# Substitutions in a nanobody modelled against an HSF-type domain

An arginine stands out from one helix of the target, offering both a positive charge and a long hydrocarbon stem to anything that lies against it. The target is an HSF-type DNA-binding domain-containing protein from the plant tribe Camelineae, and the binder is a nanobody of 122 residues. All structures and effects described here are computer predictions, and none has been measured.

Target sequence: MVHNFQRGLPSFYTRVYQIVDDPSLDSIVSWSGSNNGFIIWNVGEFCRKILPTSLEFGINFSKFYSRLSSHGFNRVKGPGKLQFQHEYFVRDRPELLRMMMAQVLTAKRNAKKAKAKARRDRVQVEGLLKHLQI

Starting nanobody: QVQLVESGGGSAQPGGSLRLSCAVSGSLVIPRAIGWFRQAPGKQRELVARIRTKDGTINYADSVKGRFTISRDNGWNTVYLQSNSLKPEDSAVYYCNVRAWDLESDGIQDYWGQGTQVTVSS

The two are predicted to dock like this:
């Protein structure tokens, strides 16, 4: 299956925000103390109870982690901690997710330009090779 | 965009029960409240039950307190209304509602389902 990191991207971060902001899940996942990111307290329970709630999360934790990375989340290093942060993923500031949305759209546009350039370059090289084989 | 699909409506006798379900899907929105409204012929649409997503606070209309219970699954993919001790005055079209922050419009919006009919015989 070909994975397109941009497929489904607009839903991923809004679903993550919804899960992190849900106080009934705080024993599993919650906002960090500084409110600029979130902590997964119980990976086992997260995988059993939370990952299945959204297709955007992926089928396992490895996929979820990969999707966090592709959306620009960084892991906050520390022993015994599974903490992630992003400058626009902020408690009580859901409007900042518009900035993450803008970053995703910019990345999609840049990837489209790079793909189109590679296609044009390939066609040009193929044409030169055919000309030389006359 | 938000899609809401109600189910579980139908006919009941007085004192009976029905369980309504609302399947919730959407992208680019942050839900703030999810719940149920109802509208009887010739009346205005009224709140029945609502859950705020931030703190889980539940509000019921006085007319249904103690008889109706709102609930949801862990992912907020489905919201339920367990409607017990039904009365003829509970007959109405029941609508699922999501009040959400919409990232595209940068504002609070209300989204509505198509509704499901509940009829309690007199």
């Amino acid at each position: 299956m070909v994975h397109n990191f941009q497929r489904g991207l607009p839903s991923f971060y809004t679903r993550v925000y919804q899960i992190v902001d849900d106080p009934s899940l705080d024993s599993i996942v919650s906002w960090s103390g500084s409110n600029n990111g979130f902590i997964i307290w119980n990976v086992g329970e997260f995988c059993r109870k939370i990952l299945p709630t959204s297709l955007e999360f992926g089928i396992n934790f490895s996929k979820f982690y990969s999707r966090l990375s592709s959306h620009g989340f960084n892991r906050v290093k520390g022993p015994g901690k599974l903490q992630f942060q992003h400058e626009y993923f902020v408690r009580d500031r859901p409007e900042l997710l518009r900035m993450m949305m803008a970053q995703v759209l910019t990345a999609k546009r840049n990837a489209k330009k790079a793909k189109a350039k590679a296609r044009r370059d390939r066609v040009q090289v193929e044409g030169l090779l055919k000309h030389l084989q006359i | 965009q938000v899609q809401l699909v109600e189910s579980g409506g139908g006919s009941a006798q007085p004192g009976g029960s029905l369980r309504l379900s609302c399947a919730v899907s959407g992208s680019l929105v942050i839900p703030r409240a999810i719940g149920w409204f109802r509208q009887a012929p010739g009346k205005q649409r009224e709140l029945v039950a609502r859950i705020r997503t931030k703190d889980g606070t539940i509000n019921y209309a006085d007319s249904v307190k103690g008889r109706f219970t709102i609930s949801r699954d862990n992912g907020w993919n489905t919201v339920y209304l367990q409607s017990n001790s039904l009365k003829p005055e509970d007959s109405a079209v029941y609508y699922c509602n999501v009040r959400a922050w919409d990232l595209e419009s940068d504002g609070i919006q209300d989204y509505w389902g198509q509704g499901t009919q509940v009829t309690v015989s007199s």

Numbering runs sequentially along each chain and follows no antibody scheme. The arginine is target Arg98, and the nanobody's CDR3 loop rests against it and its neighbours Glu95 and Leu97. CDR1 lies along the target helix bearing Thr14, Tyr17 and Gln18, while CDR2 and the nearby framework reach target Asp22, Ser24 and Asp92.

Each round makes a substitution in the baseline, meaning the best design so far, and compares the result with it.

## Round 1: Trp101Lys

Replacing Trp101 in CDR3 with lysine sends computed binding sharply down. The tryptophan lies against target Glu95, so a positive charge might seem a natural partner, but the model can no longer place the nanobody with confidence. A flexible, charged chain is probably a poor stand-in for a flat ring here. The baseline keeps Trp101.

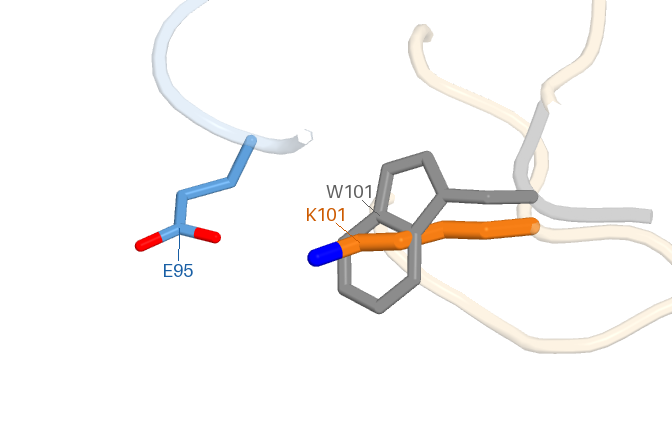
Trp101Lys beside target Glu95, with the variant laid onto the earlier design's pose, the old side chain gray, the new one orange and target residues blue. Only one of the repeated predictions is pictured each time, with dashes for its possible hydrogen bonds; the text follows the consensus of the predictions, so the two can differ.

## Round 2: Gly56Leu

With leucine in place of Gly56 in CDR2, computed binding goes up by a large margin. Glycine has no side chain and makes no consistent contact, whereas leucine settles against target Pro23 and Ser24. Nearby, binder Lys54 gains a salt bridge to target Asp21.

An exposed proline ring is a good partner for a hydrophobic side chain. The gain probably comes from covering it, perhaps helped by the new charge pair. Leu56 joins the baseline.

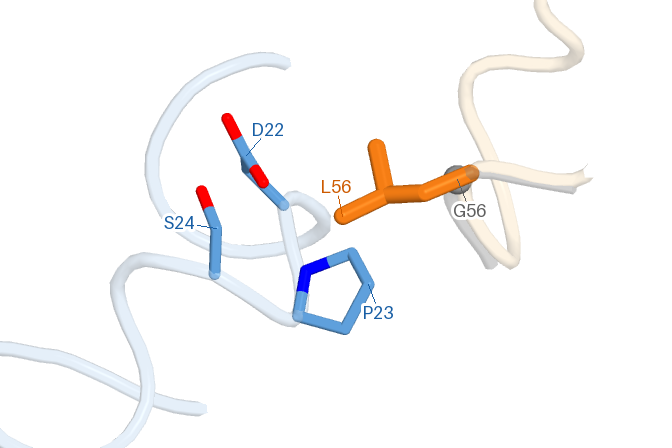
Gly56Leu with target Asp22, Pro23 and Ser24.

## Round 3: Ile30Asn

Changing Ile30 in CDR1 to asparagine makes computed binding go down steeply. The isoleucine nestles among target Thr14, Tyr17 and Leu97, spanning two helices, and the variant yields no reliable arrangement of the complex. An amide pays a price for leaving water, and this largely nonpolar patch probably offers little in return. Ile30 stays.

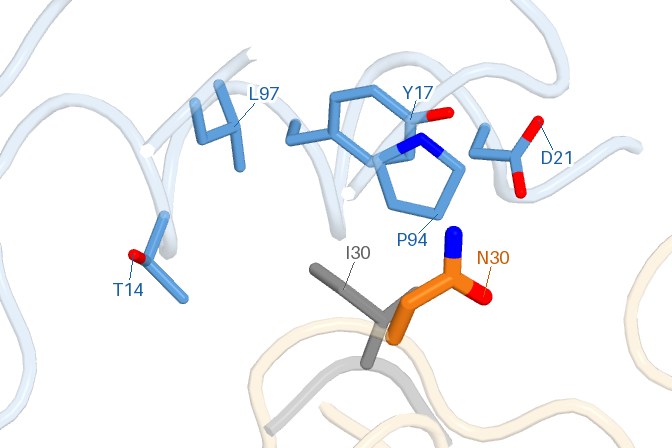
Ile30Asn with target Thr14, Tyr17, Asp21, Pro94 and Leu97.

## Round 4: Glu104Trp

Tryptophan at CDR3 position 104 leaves computed binding about where it was. Glu104 touches target Phe5 and forms a backbone hydrogen bond with target Arg98. Tryptophan keeps that bond and leans on target Met101 instead of Phe5. Trading one contact for another seems to bring no net benefit, and the baseline retains glutamate.

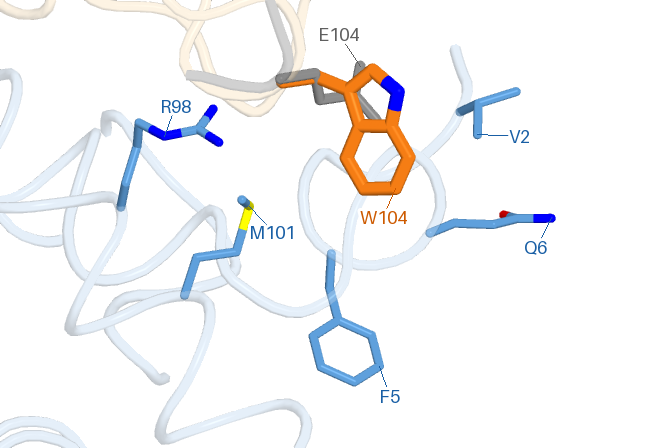
Glu104Trp with target Val2, Phe5, Gln6, Arg98 and Met101.

## Round 5: Lys54Arg

Swapping Lys54 in CDR2 for arginine has no clear effect on computed binding. The lysine forms salt bridges with target Asp21 and Asp92, though it also sits near the like charge of target Arg91. Arginine preserves both bridges without that close approach. Either cation appears to satisfy this acidic pair, and Lys54 remains.

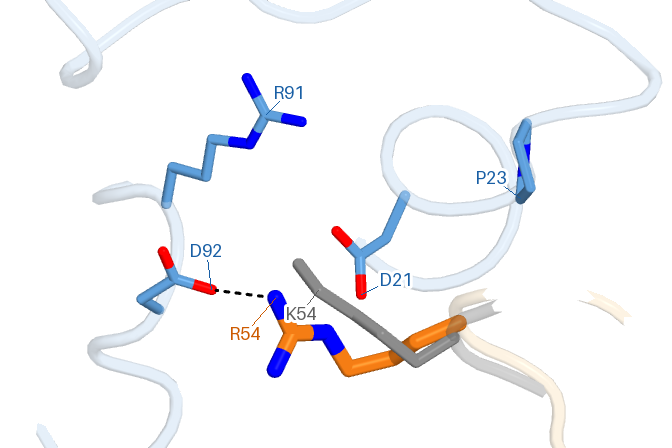
Lys54Arg with target Asp21, Pro23, Arg91 and Asp92.

## Round 6: Val29Leu

Computed binding goes far down when Val29 in CDR1 becomes leucine. The valine only grazes target Thr14. The variant gains a backbone hydrogen bond from position 29 to target Gln18, but neighbouring binder Leu28 loses its contact with target Met101.

These changes hardly explain so large a drop. One possibility is that valine, which branches close to the backbone, helps shape the loop that presents Leu28 and Ile30. Val29 is kept.

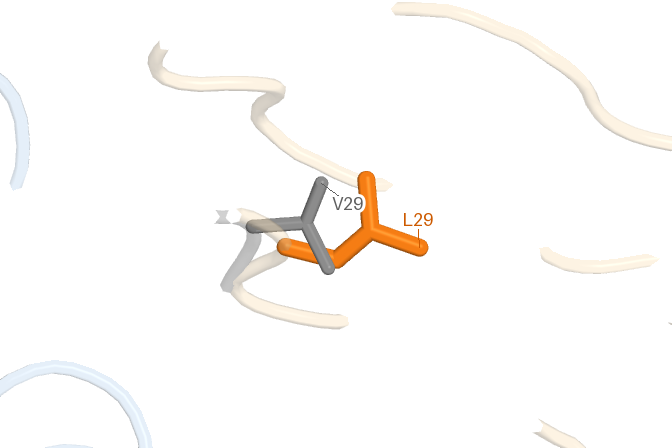
Val29Leu, with no target residue close enough to be drawn.

## Round 7: Asp106Glu

Lengthening Asp106 in CDR3 to glutamate leaves computed binding essentially unchanged. Aspartate already rests against target Arg98, and glutamate holds that contact while adding a salt bridge to it. An exposed charge pair competes with water, which may be why the addition counts for little. The baseline continues with Asp106.

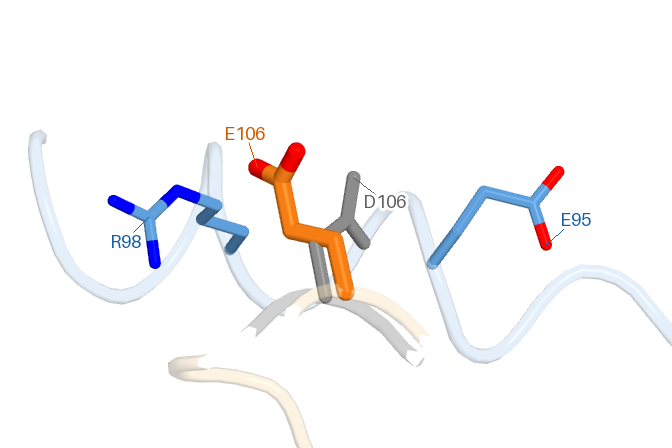
Asp106Glu with target Glu95 and Arg98.

## Round 8: Leu103Trp

Putting tryptophan at CDR3 position 103 drives computed binding a long way down. Leu103 fits among target Thr14, Leu97, Arg98 and Met101, and its backbone hydrogen-bonds to Arg98. With tryptophan, the predicted placement of the nanobody becomes uncertain. Both side chains are hydrophobic, so the likely problem is a rigid double ring too large for the space. Leu103 stays.

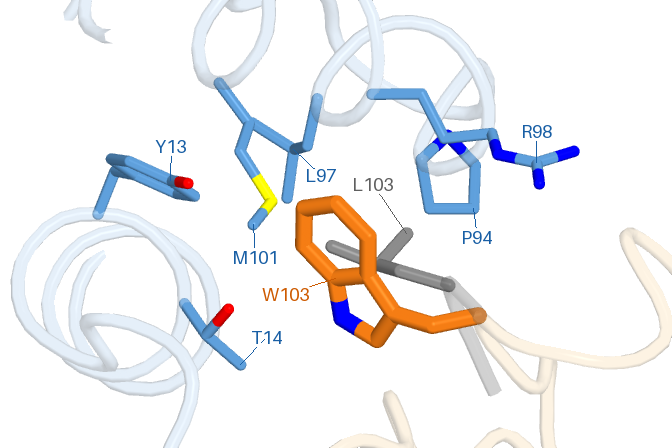
Leu103Trp with target Tyr13, Thr14, Pro94, Leu97, Arg98 and Met101.

## Round 9: Pro31Leu

Computed binding goes up when leucine replaces Pro31 in CDR1. Proline sits against target Gln18, and leucine keeps that contact while adding a backbone hydrogen bond to the same residue. Over in CDR3, Asp106 gains a salt bridge to target Arg98.

Proline has no backbone NH to donate and restricts the shape of a loop. Removing it plausibly lets the main chain engage Gln18. Leu31 is carried forward.

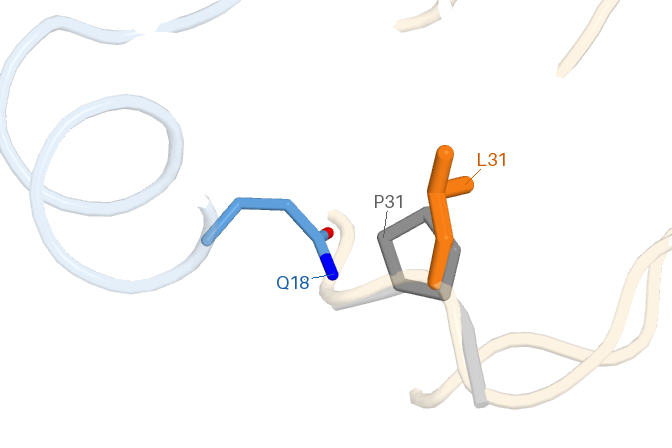
Pro31Leu with target Gln18.

## Round 10: Trp101His

Histidine in place of Trp101 holds computed binding roughly level. The smaller ring keeps the contact with target Glu95 and also meets target Pro94. Set beside the lysine result, this suggests that a ring matters here more than tryptophan's full bulk. The baseline is unchanged.

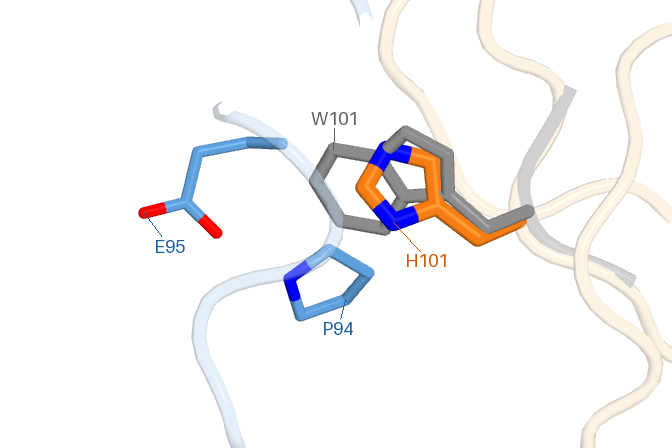
Trp101His with target Pro94 and Glu95.

## Round 11: Ile30Gln

With glutamine at position 30, computed binding goes down heavily. In place of isoleucine's fit against target Thr14, Tyr17 and Leu97, the model finds no dependable way to dock the nanobody. Amides of two different lengths fare alike, which points to polarity as the trouble more than reach. Ile30 is retained.

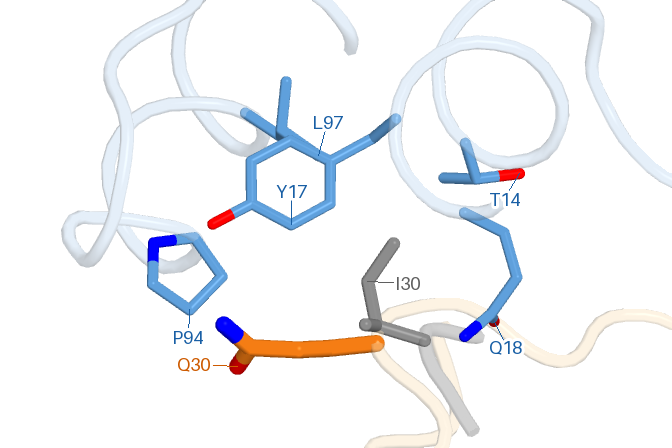
Ile30Gln, laid onto the earlier design's pose, with target Thr14, Tyr17, Gln18, Pro94 and Leu97.

## Round 12: Thr53Gly

Trimming the binder's Thr53 in CDR2 to glycine brings computed binding down. The threonine brushes target Gln18, Asp21 and Pro23, while glycine keeps only a faint contact with Pro23. The salt bridge from binder Asp106 to target Arg98 also disappears. Such light contacts explain little, and threonine may instead help hold the loop in shape. It stays in the baseline.

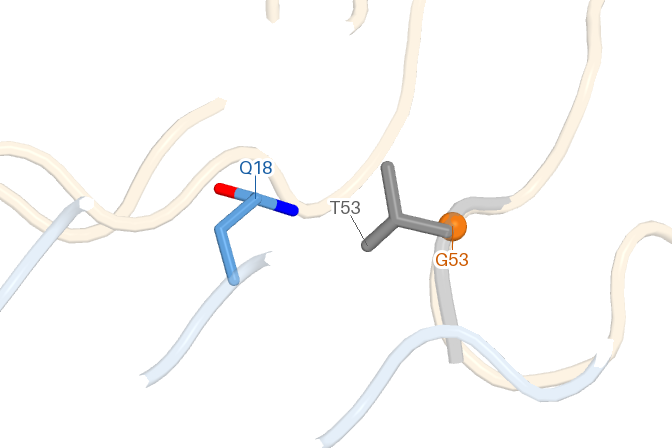
Binder Thr53Gly with target Gln18.

## Round 13: Leu31Trp

Enlarging Leu31 to tryptophan makes little difference to computed binding. Both residues lie against target Gln18 and form the backbone hydrogen bond to it, although framework Trp76 loses its hydrogen bond to target Asp22 in the variant. The tolerance fits the idea that position 31 mainly benefits from a backbone free of proline. Leu31 remains.

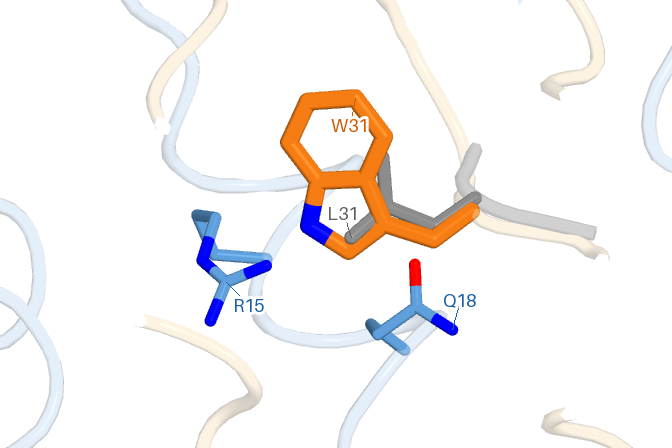
Leu31Trp with target Arg15 and Gln18.

## Round 14: Thr53Ile

Isoleucine at binder position 53 makes computed binding go down. It skims target Gln18 and Pro23 but gives up threonine's slight contact with Asp21, and binder Asp106 again loses its salt bridge to target Arg98. Isoleucine shares threonine's branching, and both it and glycine lack the hydroxyl. Threonine's polar group or its modest size may therefore matter, though the contacts do not settle this. Thr53 is kept.

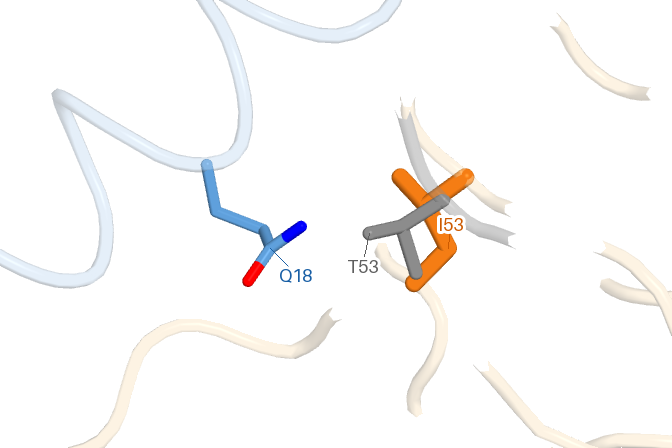
Binder Thr53Ile with target Gln18.

## Round 15: Trp101Tyr

Exchanging Trp101 for tyrosine moves computed binding up. Tryptophan contacts target Glu95, whereas tyrosine covers both Pro94 and Glu95. The gain comes even though binder Glu104 loses its backbone hydrogen bond to target Arg98.

Aromatic rings often stack well against proline. Histidine reaches the same residues without a gain, however, so tyrosine's particular size and shape probably give the closer fit. Tyr101 enters the baseline.

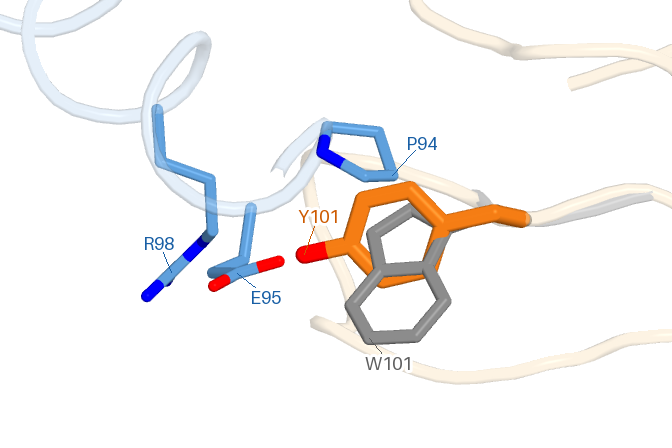
Trp101Tyr with target Pro94, Glu95 and Arg98.

## Round 16: Tyr101Ala

Cutting Tyr101 back to alanine takes computed binding down. The contacts with target Pro94 and Glu95 vanish, and a new one between binder Leu28 and target Pro10 does not make up for them. This supports the view that the ring contributes directly. The baseline keeps Tyr101.

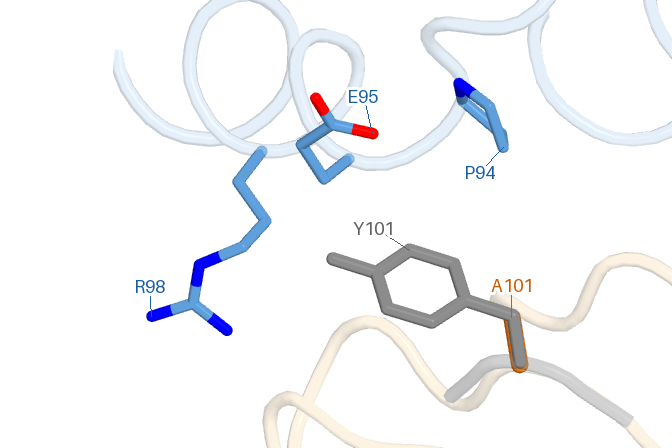
Tyr101Ala with target Pro94, Glu95 and Arg98.

## Round 17: Leu28Met

Methionine in place of Leu28 in CDR1 gives about the same computed binding. Leucine lies against target Leu9, Tyr13 and Met101, while methionine keeps Met101 and exchanges the others for Pro10. This nonpolar patch seems able to accept either side chain. Leu28 stays.

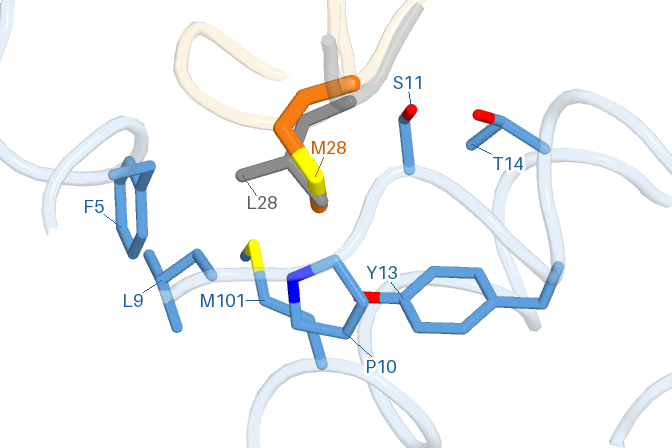
Leu28Met with target Phe5, Leu9, Pro10, Ser11, Tyr13, Thr14 and Met101.

## Round 18: Gln109Tyr

Computed binding holds steady when Gln109 in CDR3 becomes tyrosine. Neither residue makes lasting contact with the target, so the ring presumably has nothing to cover. Binder Trp76 loses its hydrogen bond to target Asp22, at no evident cost. Gln109 remains.

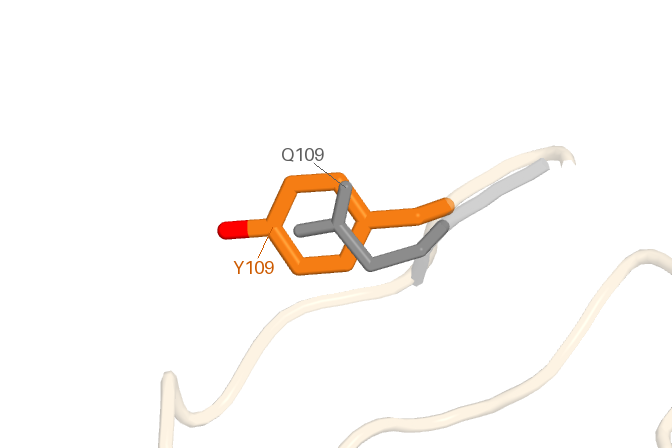
Gln109Tyr, with no target residue close enough to be drawn.

## The final design: Pro31Leu/Gly56Leu/Trp101Tyr

The best design carries a substitution in each CDR. Its computed binding is far above that of the starting nanobody, and its interface is predicted with confidence.

Final nanobody: QVQLVESGGGSAQPGGSLRLSCAVSGSLVILRAIGWFRQAPGKQRELVARIRTKDLTINYADSVKGRFTISRDNGWNTVYLQSNSLKPEDSAVYYCNVRAYDLESDGIQDYWGQGTQVTVSS

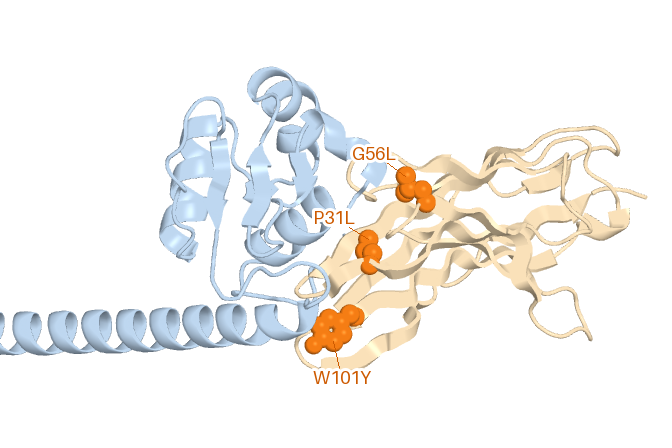
The whole final complex, with the target pale blue, the binder pale orange and the side chains that differ from the start shown as orange spheres.

## What this target wants from a binder

The predictions favor a core of medium-sized aliphatic side chains. Binder Ile30 sits against target Thr14, Tyr17 and Leu97, and binder Leu103 against target Thr14, Leu97, Arg98 and Met101. Beside them, leucine or methionine at binder position 28 covers the patch around target Met101.

Around that core, the favored features are leucine at binder position 56 over target Pro23 and Ser24, and a ring at 101, preferably tyrosine, over target Pro94 and Glu95. Position 31 does best with a backbone able to hydrogen-bond to target Gln18, for which leucine and tryptophan both serve.

Charge pairs accept either length tried: lysine or arginine at binder position 54 for target Asp21 and Asp92, and aspartate or glutamate at 106 for target Arg98. The final model also pairs framework Arg72 with target Asp22 and Ser24, though no round tests that residue.

The predictions argue against amides at binder position 30, tryptophan at 103, and lysine or alanine at 101, and they show no gain from aromatic bulk at 104 or 109. They also favor leaving binder Val29 and Thr53 alone, since replacing either lowers computed binding despite their slight contact with the target.